# Fitting a minibinder to a DUF1491 family protein

This site on a DUF1491 family protein from Alphaproteobacteria poses a problem of mixed chemistry. Along one helix and its neighboring loops, small alanines and greasy side chains lie among charged ones. A binder has to cover the nonpolar patches without stranding those charges away from water.

The target sequence: MSARLKTEIWVAAMIRRYEAQGVPVMVIAKGDVDGGAVLVKHNRFAAGCRLYAQVRTPEGAAAWMAVAGGDKAGDDARAQEMACDDYIRRERDIDPDVWAIEVEDARGVFTPDGAVVS

The starting binder, 92 residues long: GFDEEIKRLLYEYREGKDDADAVIETMDKLIAFIKEAFGLDDEETSELYLFIIEALAELLGEEFDFDEVIEETIKGLRELLEEILEEREKRQ

This is the structural model for those sequences.
Amino acid sequence: MSARLKTEIWVAAMIRRYEAQGVPVMVIAKGDVDGGAVLVKHNRFAAGCRLYAQVRTPEGAAAWMAVAGGDKAGDDARAQEMACDDYIRRERDIDPDVWAIEVEDARGVFTPDGAVVS
Amino acid sequence: GFDEEIKRLLYEYREGKDDADAVIETMDKLIAFIKEAFGLDDEETSELYLFIIEALAELLGEEFDFDEVIEETIKGLRELLEEILEEREKRQ
Repeated sequence: MSARLKTEIWVAAMIRRYEAQGVPVMVIAKGDVDGGAVLVKHNRFAAGCRLYAQVRTPEGAAAWMAVAGGDKAGDDARAQEMACDDYIRRERDIDPDVWAIEVEDARGVFTPDGAVVS
Repeated sequence: GFDEEIKRLLYEYREGKDDADAVIETMDKLIAFIKEAFGLDDEETSELYLFIIEALAELLGEEFDFDEVIEETIKGLRELLEEILEEREKRQ
């Protein structure tokens, strides 16, 4: 059984990690501090917007699943961001324990931690 | 030395593991110490954050002696730092 950091600690670490690179990270919605799942909105502004959900591999390592936005929401960056925001709203309506954070990454320095699964 | 300061900070982590603010403070100390000791740039520091986050999570999995897990953590950290130094040489 793999251990896991409290979600509030993991989120705080992510904020520090990207702010050290000049990439603002903001909490859009706070969920359960101990075990809330995390949605990451990767906002590239004019270059687009994609939403990731954090998942676990069978080995227990962190991985990411693209769940909204991106090319499937069209070519328009605004439409991609709206799709991400719509997904966040719907998910939190179902489960208010879910966190949402936004990574404002004009330069494109953010990469999801670990593997990206589909 | 280096290993002994890392051990001291990881024991500090164990002492405060139930307090989110204490854990965050210890993580900040670990990052600052290693970053300064090796002169890490922003990208290298981002890799370090990922390692430290995973290492602290693994230390919560208490199947084994904490000292034994600490030694494995330091070994992994040194392997990461060796890789960083090798990549630095390739950029020259």

Every structure here is computed, and every gain, loss or tie is an estimate rather than a measurement.

At the outset, the binder's second helix lies against target E8, I9, A12, A13 and R16, with a salt bridge from binder D28 to that arginine. Its third helix reaches target L5, A13, R16, R17, Q21 and D113. Each candidate makes two replacements in the incumbent, the best design so far. Replacements always refer to the binder, and target residues are marked as such.

## Y49A and L56N

Problem: What happens when two third-helix side chains lose nonpolar bulk?

Solution: The pair is expected to hurt badly, and no reliable pose emerges. In the incumbent, Y49 rests against target R16 and R17, while L56 grazes target L5. Alanine cannot cover arginines as a ring can, which may explain the loss, though the polar N56 could contribute.

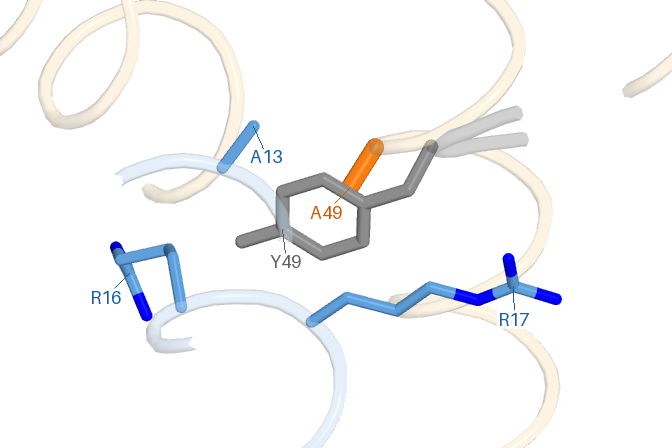
Y49A beside target A13, R16 and R17, with the old side chain gray, the new one orange and the target's residues blue. Dashes in these pictures mark polar contacts in a single prediction; the text follows the consensus of the predictions, so the two can differ.

## I53G and A57M

Problem: Can the third helix trade bulk at one position for bulk a turn later?

Solution: This trade is expected to hurt severely, leaving the docking uncertain. I53 normally meets target A13, and A57 meets target L5. Glycine may leave a hollow and loosen the helix, while methionine may crowd its neighbors.

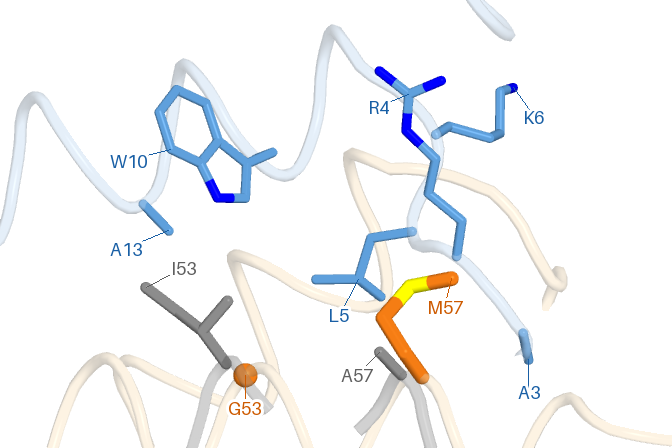
I53G and A57M, laid onto the earlier design's pose, near target R4, L5, W10 and A13.

## V23W and L50N

Problem: How does the interface take a large ring and a polar amide?

Solution: Together they are expected to hurt greatly, with no dependable placement of the binder. The incumbent sets V23 against target I9 and L50 against target D113. Tryptophan could be too big for valine's space, and asparagine gives up leucine's nonpolar surface.

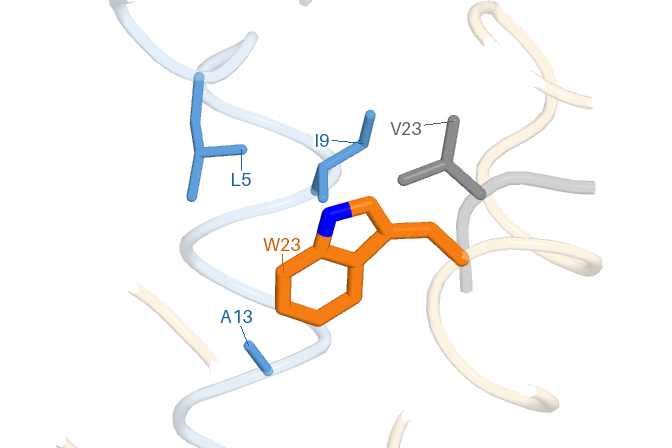
V23W with target L5, I9 and A13.

## A20D and M27R

Problem: Is there a place for these two charges on the second helix?

Solution: They are expected to hurt considerably, and the pose becomes unreliable. Binder A20 sits against target E8 and I9, and M27 against target A13. Aspartate would approach a like charge, and arginine would bring charge to a nonpolar contact, so either could be responsible.

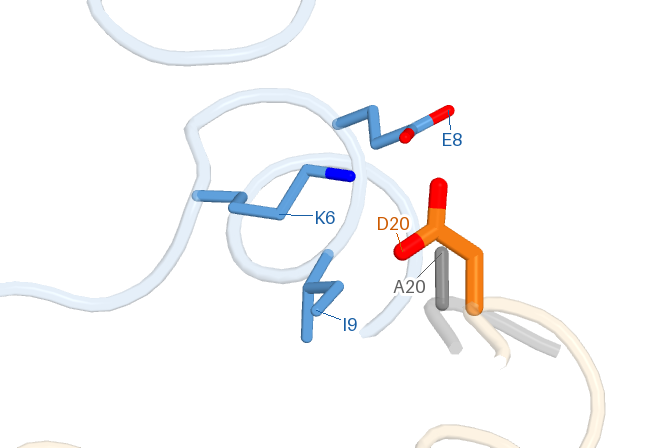
A20D, laid onto the earlier design's pose, near target K6, E8 and I9.

## I24M and S46G

Problem: What comes of lengthening one side chain and removing another?

Solution: The combination is expected to help, and it becomes the incumbent. I24 contacts only target A12, whereas the flexible M24 spreads across target I9, A12, A13 and R16. G46 gives up serine's hydrogen bonds to target R17 and Q21 and now just brushes them. Broader packing is a plausible source of the gain, although neither replacement is tested alone.

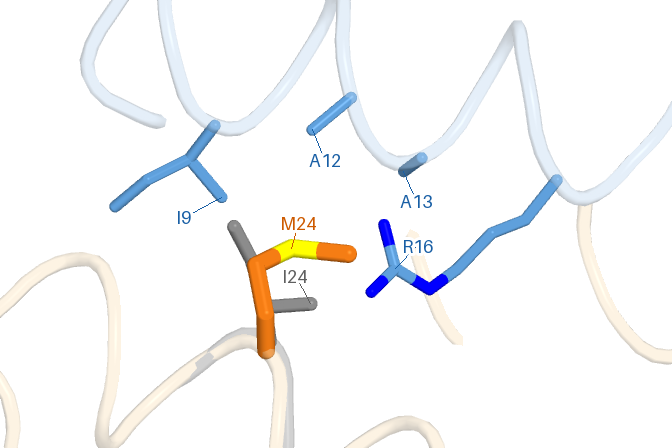
I24M with target I9, A12, A13 and R16.

## R14V and L60Q

Problem: What if the first helix loses a charge and the third gains an amide?

Solution: No real change is expected, so the incumbent stays. Position 14 makes no lasting target contact with either side chain. Q60 keeps leucine's contact with target L5 and adds target R4, which A57 now also meets. These extra contacts bring no evident advantage.

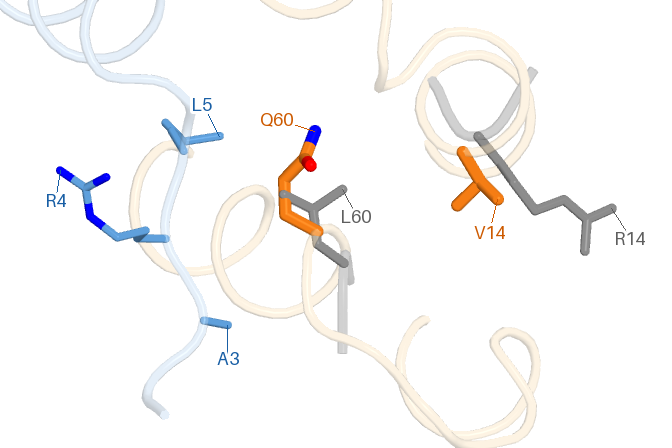
L60Q and R14V, with target A3, R4 and L5.

## I53L and A57L

Problem: How do leucines fare at these neighboring helical turns?

Solution: This candidate is expected to hurt sharply and yields no trustworthy pose. I53 covers target A13, while A57 lightly touches target A3, R4 and L5. Leucine changes the branching at 53 and adds volume at 57, so shape seems a likelier problem than polarity.

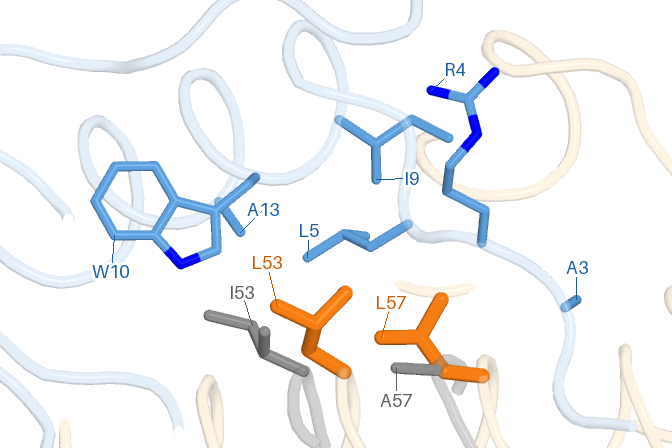
I53L and A57L near target L5, I9, W10 and A13.

## A20N and M24Y

Problem: Can the second helix carry an amide and a phenol here?

Solution: The replacements are expected to hurt heavily, and the binder's position is unresolved. Binder A20 adjoins target E8 and I9, and M24 spans target I9, A12, A13 and R16. A rigid tyrosine may not follow that surface as methionine does, and asparagine is less suited to a helix than alanine.

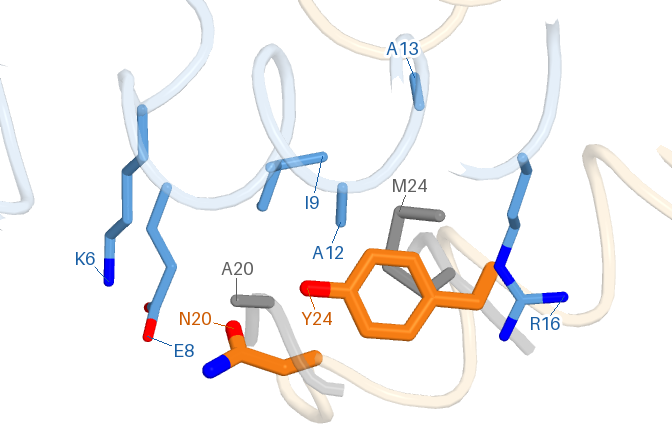
A20N and M24Y near target E8, I9, A12, A13 and R16.

## E43A and L56F

Problem: Does it matter what sits at the fringe of the interface?

Solution: These replacements are expected to help, and both pass into the new incumbent. Before and after, position 43 only skims target Q21 and position 56 only skims target L5. The contacts do not explain the improvement.

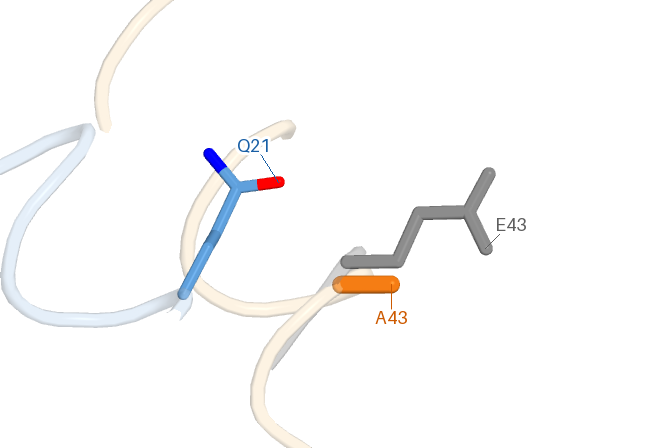
E43A with target Q21.

## D42E and Y49S

Problem: What follows from a longer acid and a smaller hydroxyl side chain?

Solution: Expect this pairing to hurt a great deal, as no convincing pose appears. In the incumbent, D42 lies against target A20 and Q21, and Y49 against target R16, R17 and A20. Serine keeps a hydroxyl but probably cannot replace the ring's coverage. The longer E42 may also fit poorly.

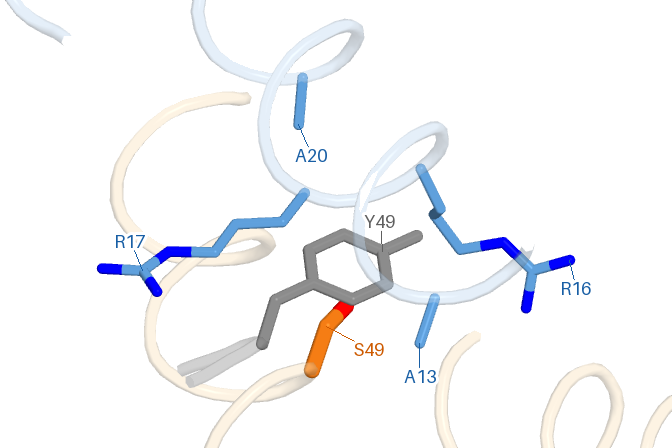
Y49S with target A13, R16, R17 and A20.

## A20L and G61E

Problem: What do a larger nonpolar residue and an acidic loop residue offer?

Solution: The expected effect is neutral, and neither is kept. L20 meets target E8 and I9 just as alanine does, suggesting that this position has some room. Where G61 hardly reaches target A3, E61 rests against it and hydrogen-bonds to its backbone, with no net benefit for the pair.

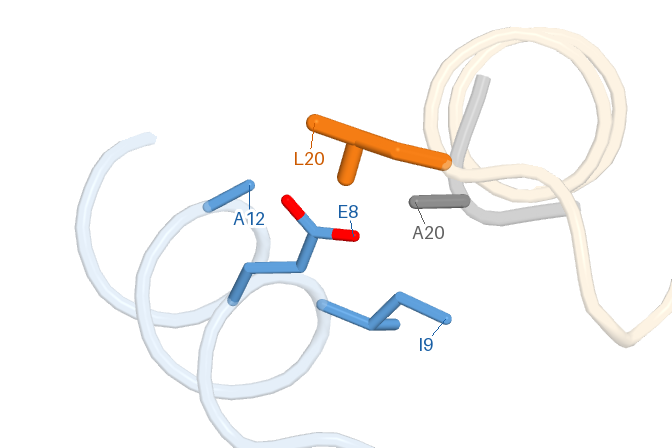
A20L with target E8, I9 and A12.

## D42L and A57F

Problem: How does added hydrophobicity at both ends of the third helix fare?

Solution: It is expected to hurt substantially. L42 retains only a faint touch on target A20 and Q21, where aspartate sits firmly. F57 presses against target R4 and L5, where alanine only brushes target A3 and L5. All three enlargements at 57 have now fared poorly, hinting at limited space, though each has a partner replacement.

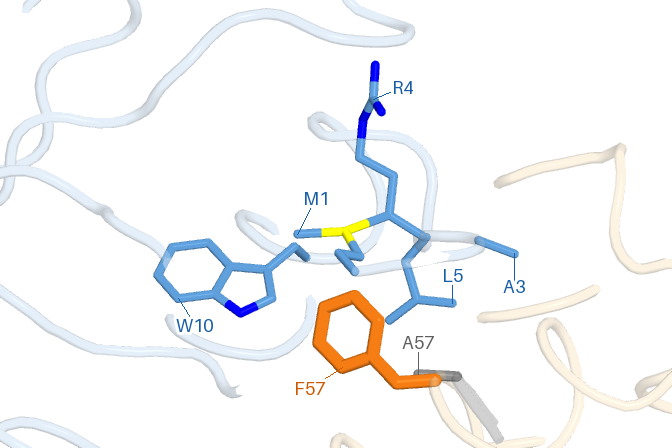
A57F near target A3, R4, L5 and W10.

## A20S and Y49L

Problem: What is the effect of adding a hydroxyl at 20 and swapping the ring at 49 for leucine?

Solution: The candidate is expected to hurt by a wide margin. S20 keeps its contacts with target E8 and I9 and adds a hydrogen bond to the glutamate. L49 still meets target R16 and R17 but loses target A20, while M24 shifts from target A13 toward I9. Reduced coverage may outweigh the new bond.

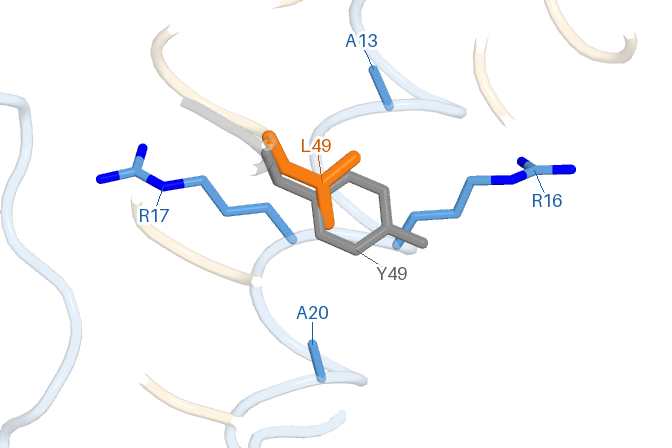
Y49L with target A13, R16, R17 and A20.

## K17T and Y49E

Problem: What about a threonine in the loop and an acid facing the arginines?

Solution: This is expected to hurt badly, with no credible docking. Binder K17 has just a glancing contact with target I9, whereas Y49 covers target R16, R17 and A20. Glutamate could in principle pair with arginine, but opposite charge seems a poor substitute for that coverage. A contribution from T17 cannot be excluded.

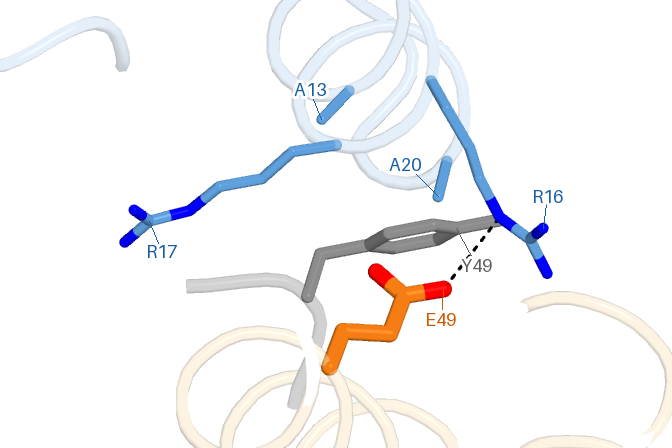
Y49E with target A13, R16, R17 and A20.

## M24E and Y49G

Problem: How does the binder respond to an acid and a glycine around target R16?

Solution: Both together are expected to hurt severely, and the pose is left in doubt. The incumbent's M24 covers target A12, A13 and R16, and its Y49 covers target R16, R17 and A20. Glutamate would put charge over two alanines, while glycine removes the ring's contacts altogether.

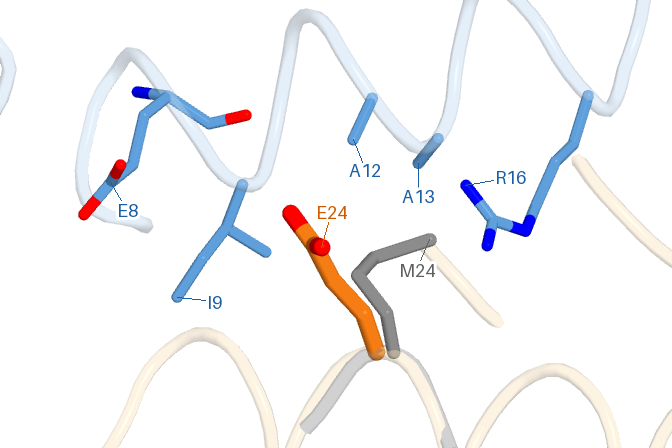
M24E, laid onto the earlier design's pose, near target I9, A12, A13 and R16.

## D42Y and Y49H

Problem: Can a tyrosine at 42 and a smaller ring at 49 serve this surface?

Solution: They are expected to hurt greatly. Y42 keeps contact with target Q21, and H49 with target R16 and R17, but both lose target A20. That uncovered alanine may account for part of the decline.

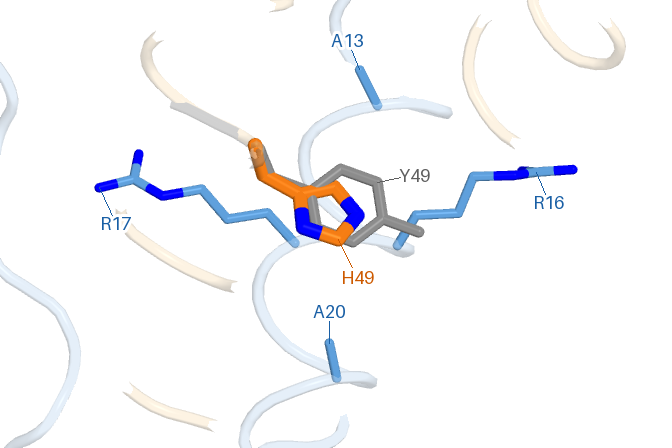
Y49H with target A13, R16, R17 and A20.

## What this target wants

The best design carries I24M, E43A, S46G and L56F. It is predicted to be far better than the start, with a confidently modelled interface.

Its sequence: GFDEEIKRLLYEYREGKDDADAVMETMDKLIAFIKEAFGLDDAETGELYLFIIEAFAELLGEEFDFDEVIEETIKGLRELLEEILEEREKRQ

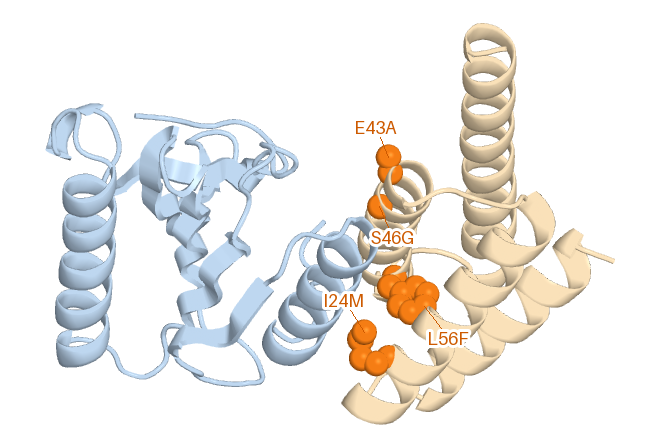
The whole final complex, with the target pale blue, the binder pale orange and the side chains that differ from the start as orange spheres.

The predictions favor a nonpolar strip along the target helix: binder A20 and V23 at target I9, a flexible M24 over target A12, A13 and R16, and M27 and I53 at target A13. Binder L50 meets target R17, and L60 meets target L5. The acids that remain are D28, in a salt bridge with target R16, and D42, against target A20 and Q21.

They also favor tyrosine at 49, spanning target R16, R17 and A20, and a small residue at 57. Because replacements always come in pairs, these preferences are inferences. Candidates that replace Y49 or D42, enlarge A57, or put charge into the nonpolar strip all fare much worse in the models, and an added hydrogen bond is no guarantee of stronger predicted binding.